# Designing a minibinder against a DUF2247 protein

A tryptophan at the end of a helix marks the site on this target, a DUF2247 domain-containing protein from Bacillales. Aliphatic side chains and loops bearing aspartates lie nearby. Every structure here is modelled, and every verdict on binding is a prediction drawn from those models, not a measurement.

The target sequence is MIFSINIFKKNKINYDWKTLYVGFNLGLIKNSDITNYAVDFLGSHSESDNQNIVELAWGGNDIDYERLLRNILRESNVDDLVPDSDVWQLETRKWRFGILTDLEIMYQNDPEELLNKIAEVYADFDYPEDMDSFINYLTPKAGYDPSLYSPKENVARLMNYFNVFLNKEQQYLQKIA

The starting minibinder, 78 residues long, is MRRRSRRRRRRLSEEERKILARRIKVLLILVERYGGGNPEISEEAEDFIEELETDEEIDIEDALDKGRQIIKGIRENN

The predicted pose of the binder on its target:
């Protein structure tokens, strides 16, 4: 699924070239999203004279978007943006949050289907432990017996954990970046 | 302009017009930033922008190539 970078603006989460690079490498954005960001960047940074940004803003099918992004990052002294780095993991959390927030809005009237979509995100992001408590196919923690509650009550319980998680994640991401 | 380029001219879809609008914005930024120091290149860029804004049928591939050549010229002369 491809998502718009506008999710960060809507949620007041800072994003920059690092966010685009990670999103591109995760397959979450299109070439046109990069081009649009580059055009907006040039418009708001009138003294910028970065050839890589200009080439991205022009766009086209014949340019190497990944290499141009890498060059921009290198010129900004961001040399270690690799999958195991803390910076990469932070940018990945921004994307996970944005995707989950869009899903919540899209499926707000269908919490069972929302939980199914959340479980897909869980798998797509390699089963992060901070999501375990609201995944609808995992065994609940000891002391909770779902057979003692209605299906609706069990869904509501998971939705509560998810909402708490989203609120915490938003506060963290808005503070850090 | 070559005759084969004219044979590829066609009406643009809405998506193609959005792409073109984005290119026009980039050219305007570059002409504003660099064009005042080289009137020949600035005039070429302005003529190209006018062509993109007024022609109902455009060869997208040819327009992209021309745009890249103009951008290269602006940057090389500044």
């Amino acid at each position: 699924m491809i998502f718009s970078i506008n999710i960060f603006k809507k949620n007041k989460i800072n994003y920059d070239w690092k966010t685009l690079y990670v999103g591109f490498n995760l397959g979450l954005i299109k070439n046109s999203d990069i081009t649009n960001y580059a055009v907006d960047f040039l418009g708001s940074h009138s003294e910028s004279d970065n050839q890589n940004i200009v080439e991205l803003a022009w766009g086209g099918n014949d340019i190497d978007y990944e290499r141009l992004l890498r060059n921009i990052l290198r010129e900004s002294n961001v040399d270690d943006l690799v999958p195991d780095s803390d910076v990469w993991q932070l940018e990945t959390r921004k994307w996970r949050f944005g995707i989950l927030t869009d899903l919540e809005i899209m499926y707000q009237n269908d919490p069972e289907e929302l939980l199914n979509k959340i479980a897909e995100v869980y798998a797509d992001f390699d089963y992060p432990e901070d999501m375990d408590s609201f995944i609808n196919y995992l065994t609940p923690k000891a002391g909770y017996d779902p057979s003692l509650y209605s299906p609706k009550e069990n869904v509501a319980r998971l939705m509560n954990y998810f909402n708490v998680f989203l609120n915490k994640e938003q506060q963290y991401l808005q503070k850090i970046a | 302009m070559r005759r084969r380029s004219r044979r590829r001219r066609r009406r643009l879809s809405e998506e193609e017009r959005k792409i073109l609008a984005r290119r026009i914005k980039v050219l305007l930024i570059l002409v504003e930033r660099y064009g005042g120091g080289n009137p020949e290149i600035s005039e070429e860029a302005e003529d190209f922008i006018e062509e993109l804004e007024t022609d109902e049928e455009i060869d997208i591939e040819d327009a992209l190539d021309k745009g890249r050549q103009i951008i290269k010229g602006i940057r090389e002369n500044n």

Binder helix 1 runs across the target's V39, L42 and V54, and both it and helix 3 meet the tryptophan, W58. Each design is made from the best one so far, the incumbent, and compared with it. All changes are to the binder.

## The contact face of helices 1 and 3

Would I71H make a stronger or a weaker candidate for binding? Much weaker, the prediction says. I71, on helix 3, rests against the target's W58, and with histidine there the binder has no reliable placement. A polar ring is probably a poor substitute for an aliphatic side chain beside the indole.

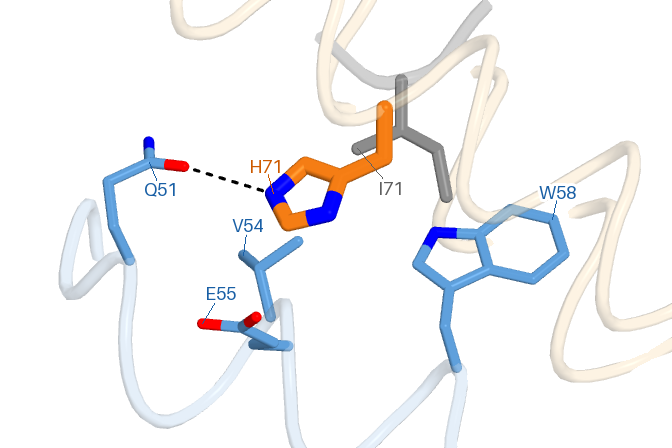
I71H is shown near target Q51, V54, E55 and W58, with the old side chain gray, the new one orange and the target's residues blue. These views use one predicted model apiece and draw its polar contacts as dashes; the text follows the consensus of the predictions, so the two can differ.

Which way does Y34R shift affinity? Downward; it is predicted to drop. Y34, on helix 1, hydrogen-bonds to the target's D49. Arginine could in principle pair with that aspartate, but the modelled complex becomes uncertain, suggesting that opposite charge cannot replace the tyrosine's shape and hydroxyl.

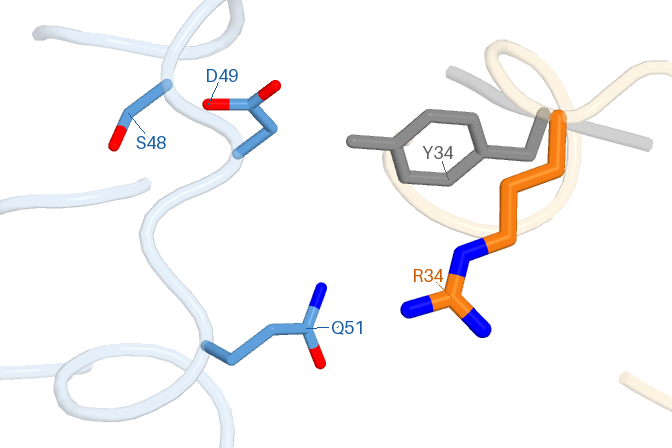
Y34R is shown with target S48, D49 and Q51.

Would you expect V26H to destabilise the complex? Yes, the computed complex is less stable. V26, on helix 1, sits against the target's V39 and A57. Histidine yields no dependable pose, perhaps because it is too large and polar for this nonpolar spot.

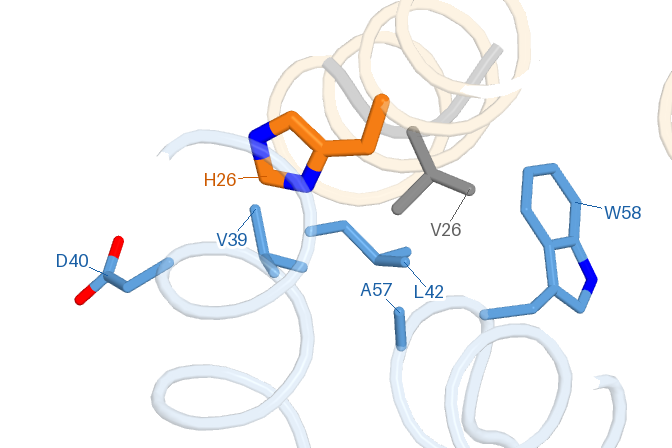
V26H is laid onto the incumbent's pose, near target V39, L42, A57 and W58.

Is L27P + G67E a stronger or a weaker candidate? Far weaker, by prediction. L27 on helix 1 leans on the target's W58, which G67 on helix 3 only grazes, and the new design cannot be placed with confidence. Proline may disrupt the helix and glutamate may crowd the indole, but their effects cannot be separated.

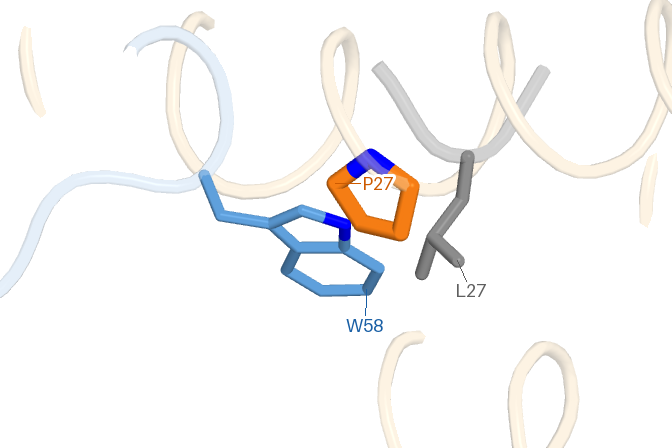
L27P is shown beside target W58.

## Helix 1 around the target's V39

In which direction does K25G move affinity? Sharply downward, in the model. K25 lies against the target's V39, and with glycine the binding arrangement is unclear. Glycine offers no side chain and tends to loosen helices, and either could account for the loss.

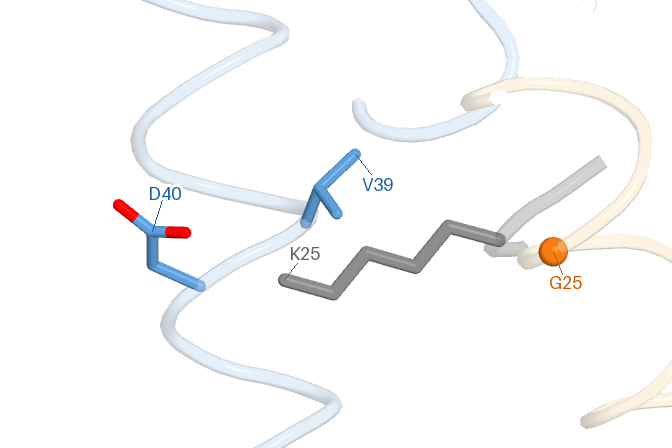
K25G is shown with target V39 and D40.

Does R22P + F48D destabilise the complex? Yes, it is predicted to. R22 touches the target's T35 and N36, hydrogen-bonding to the latter, while F48 on helix 2 just brushes W58. No trustworthy pose emerges for the pair. A proline within a helix and a charge replacing an aromatic side chain are both plausible causes.

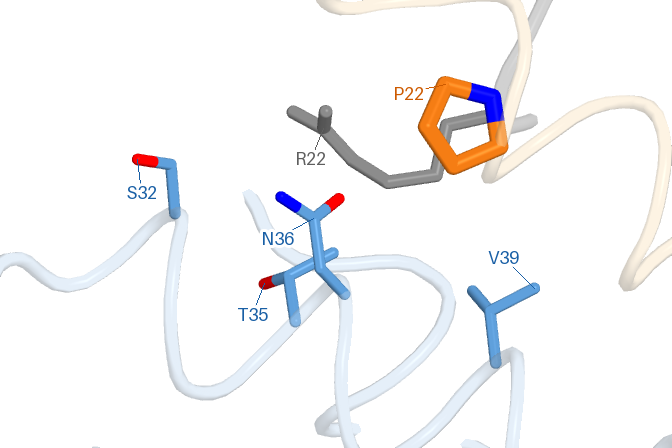
R22P is overlaid on the incumbent's pose, with target S32, T35, N36 and V39.

Would R22V alone be stronger or weaker? Much weaker, as computed. Valine cannot reproduce the arginine's reach or its hydrogen bond to the target's N36, and its placement is unresolved. Both designs lacking R22 fall behind, which suggests that its long, polar side chain matters.

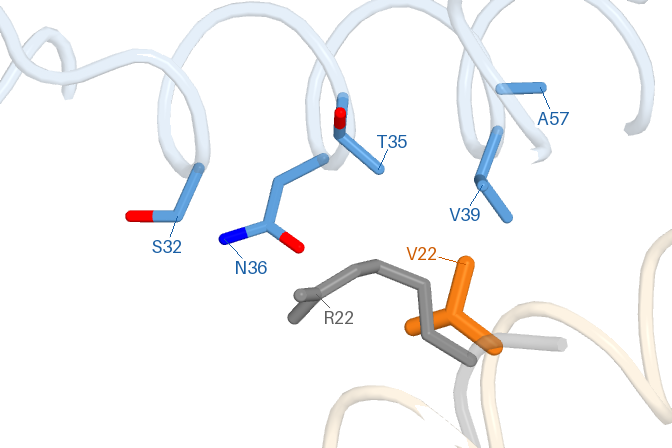
R22V is laid onto the incumbent's pose, near target T35, N36, V39 and A57.

## The binder's N-terminal loop and the surroundings of target W58

Which way does R8L + S13T shift affinity? Upward; a rise is predicted, and this design becomes the incumbent. Neither loop position keeps a steady contact with the target, before or after. Elsewhere, binder R23 gains a hydrogen bond to the backbone of target G59, while binder L64 loses its backbone hydrogen bond to W58. These contacts do not clearly explain the gain, and neither change can be credited alone.

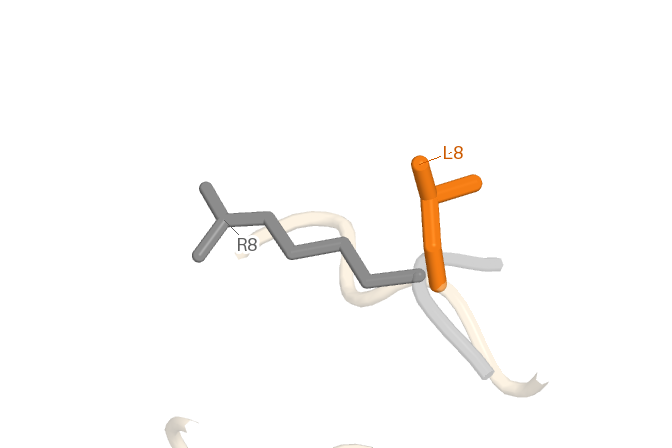
R8L is shown with no target residue close enough to draw.

Would you expect I71T to destabilise the complex? Yes, predicted stability falls. Threonine still touches the target's W58, as isoleucine does, but binder R23 loses its bond to target G59. Together with I71H, this suggests that position 71 prefers a wholly nonpolar side chain.

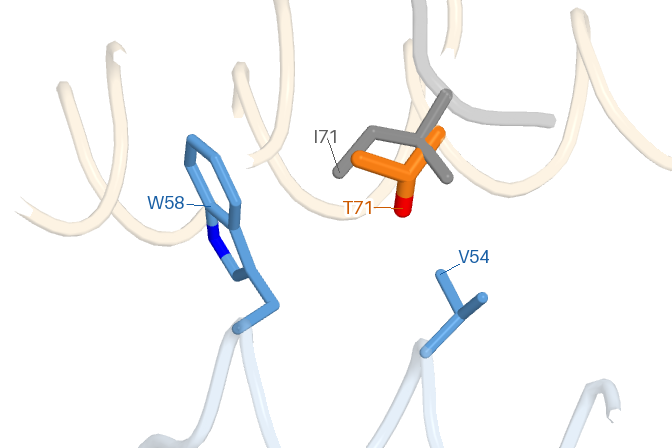
I71T is shown with target V54 and W58.

Does G67A make a stronger or a weaker candidate? Weaker, the model indicates. G67 makes only glancing contact with the target's W58, yet an added methyl group leaves the pose in doubt. Space may be too tight for a side chain, which would also fit the design containing G67E.

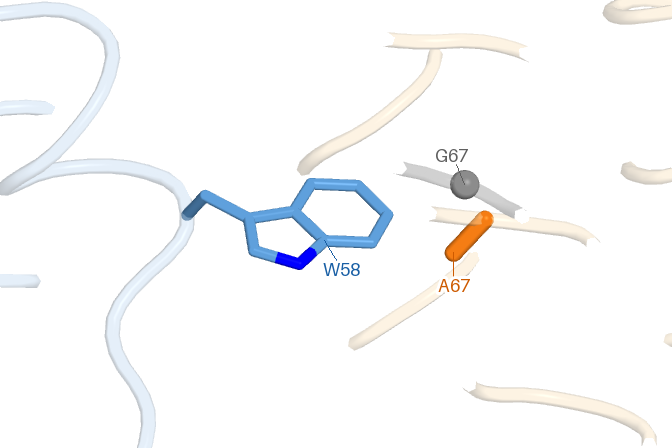
G67A is overlaid on the incumbent's pose, beside target W58.

Where does R23Y take affinity? Steeply upward, by prediction, and the change is carried forward. On helix 1, R23 lies against the target's W58 and hydrogen-bonds to the backbones of W58 and G59. Tyrosine gives up those bonds but keeps the packing. Meanwhile, binder L64 regains its backbone bond to W58 and meets target G60. An aromatic ring may fit the indole better and let helix 3 settle alongside.

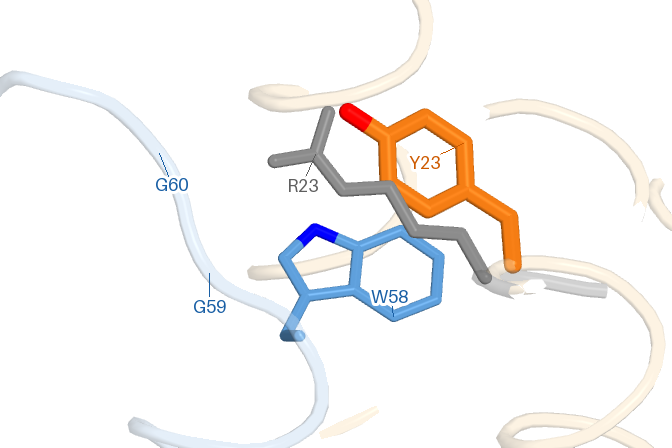
R23Y is shown with target W58, G59 and G60.

## The target's aliphatic patch and flanking loops

Does L30H destabilise the complex? Yes, severely, according to the prediction. L30 on helix 1 covers the target's V54, and the histidine design finds no convincing placement. As at position 26, a polar ring seems ill suited to an aliphatic contact.

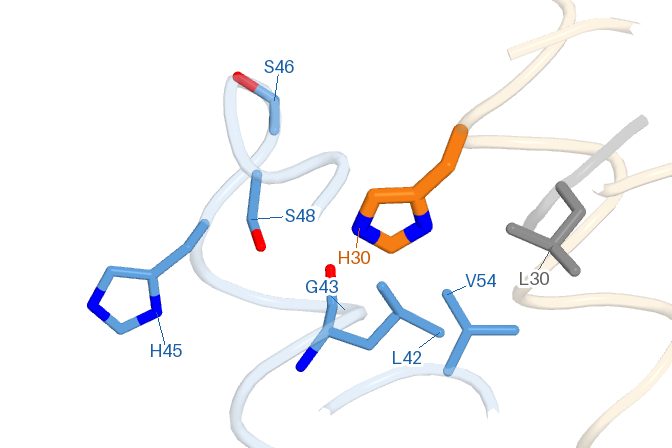
L30H is laid onto the incumbent's pose, near target L42, H45, S46, S48 and V54.

Would R68K be a stronger or a weaker candidate? Far weaker, as modelled. R68 on helix 3 lies along the target's W58, hydrogen-bonds to the G59 backbone and forms a salt bridge with D62. Lysine retains the packing and the salt bridge but loses the hydrogen bond. Charge alone appears insufficient, and arginine's broad guanidinium group probably serves several partners at once.

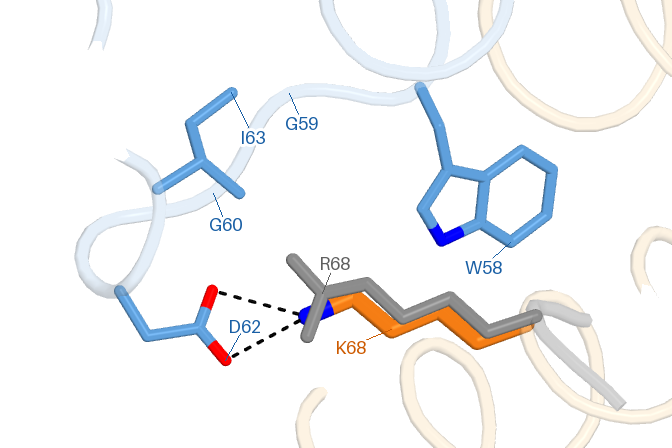
R68K is shown with target W58, G59, G60, D62 and I63.

In which direction does K25L + I29T move affinity? Downward, with a large predicted drop. In the incumbent, K25 touches the target's V39 and pairs with D40, while I29, a turn along helix 1, meets L42 and G43. The new design's pose is uncertain. Leucine cannot form the salt bridge and threonine offers less nonpolar surface, so either or both may be responsible.

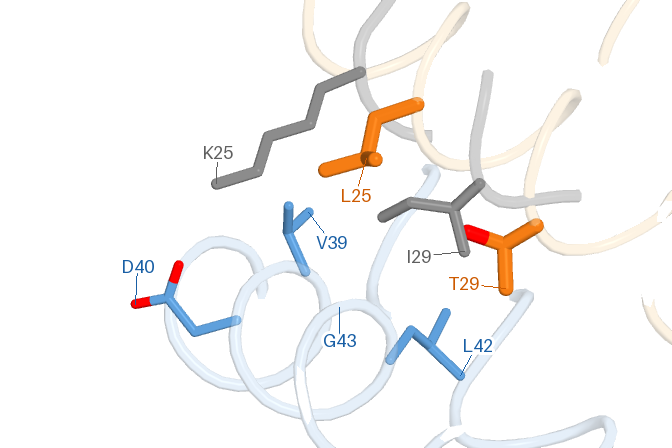
K25L + I29T is shown with target V39, D40, L42 and G43.

Would you expect L64K to destabilise the complex? No, it is predicted to stabilise it, and this design becomes the incumbent. On helix 3, lysine keeps the backbone hydrogen bond to the target's W58 and trades leucine's packing against W58 and G60 for a salt bridge with D62. Binder R75 also loses touch with target V54. The new charge pair plausibly outweighs the lost packing.

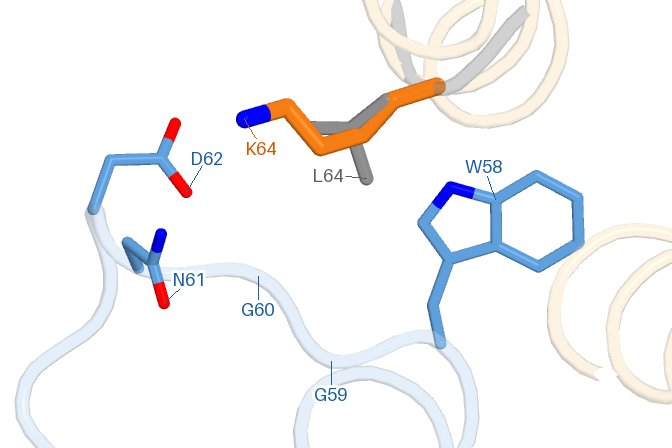
L64K is shown with target W58, G59, G60, N61 and D62.

Is R75N stronger or weaker? Neither; predicted binding is about the same, so the incumbent stays. R75 on helix 3 by now rests only on the target's Q51, which asparagine scarcely reaches. Binder I71 gains contact with target V54, and binder I29 loses contact with G43. These shifts may cancel, or the Q51 contact may contribute little.

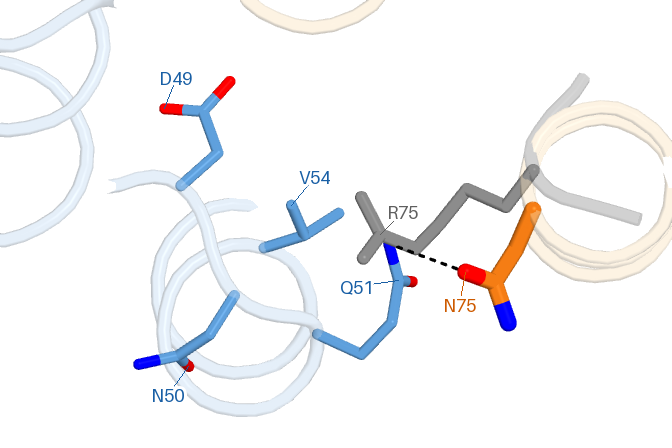
R75N is shown with target D49, N50, Q51 and V54.

## The whole interface

Which design is best overall? It is the one carrying R8L + S13T + R23Y + L64K, which has a confidently modelled interface and is predicted to bind far better than the start.

Its sequence is MRRRSRRLRRRLTEEERKILARYIKVLLILVERYGGGNPEISEEAEDFIEELETDEEIDIEDAKDKGRQIIKGIRENN

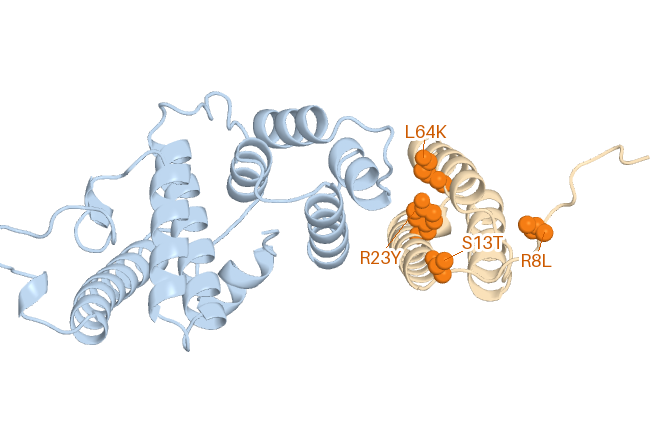
The final complex is shown with the target pale blue, the binder pale orange and the side chains that differ from the start as orange spheres.

What does this target want from a binder? The predictions favor a close enclosure of its W58, built from tyrosine at binder position 23, aliphatic side chains at 26, 27 and 71, arginine at 68 and glycine at 67. Along helix 1, they favor nonpolar residues at 26, 29 and 30, facing the target's A57, L42 and V54, although positions 27 and 29 are changed only in pairs.

Around that core, the predictions favor specific polar partners. Binder R22 reaches the backbones of target A57 and W58 in the final model, K25 pairs with target D40, Y34 hydrogen-bonds to target D49, and K64 joins R68 at target D62. Position 75 tolerates asparagine. The predictions argue against histidine or threonine at the aliphatic contacts, shortening the side chains at 22 or 25, and relying on charge alone at 34 or 68. Proline in helix 1 also looks unfavorable, though it appears only alongside other changes.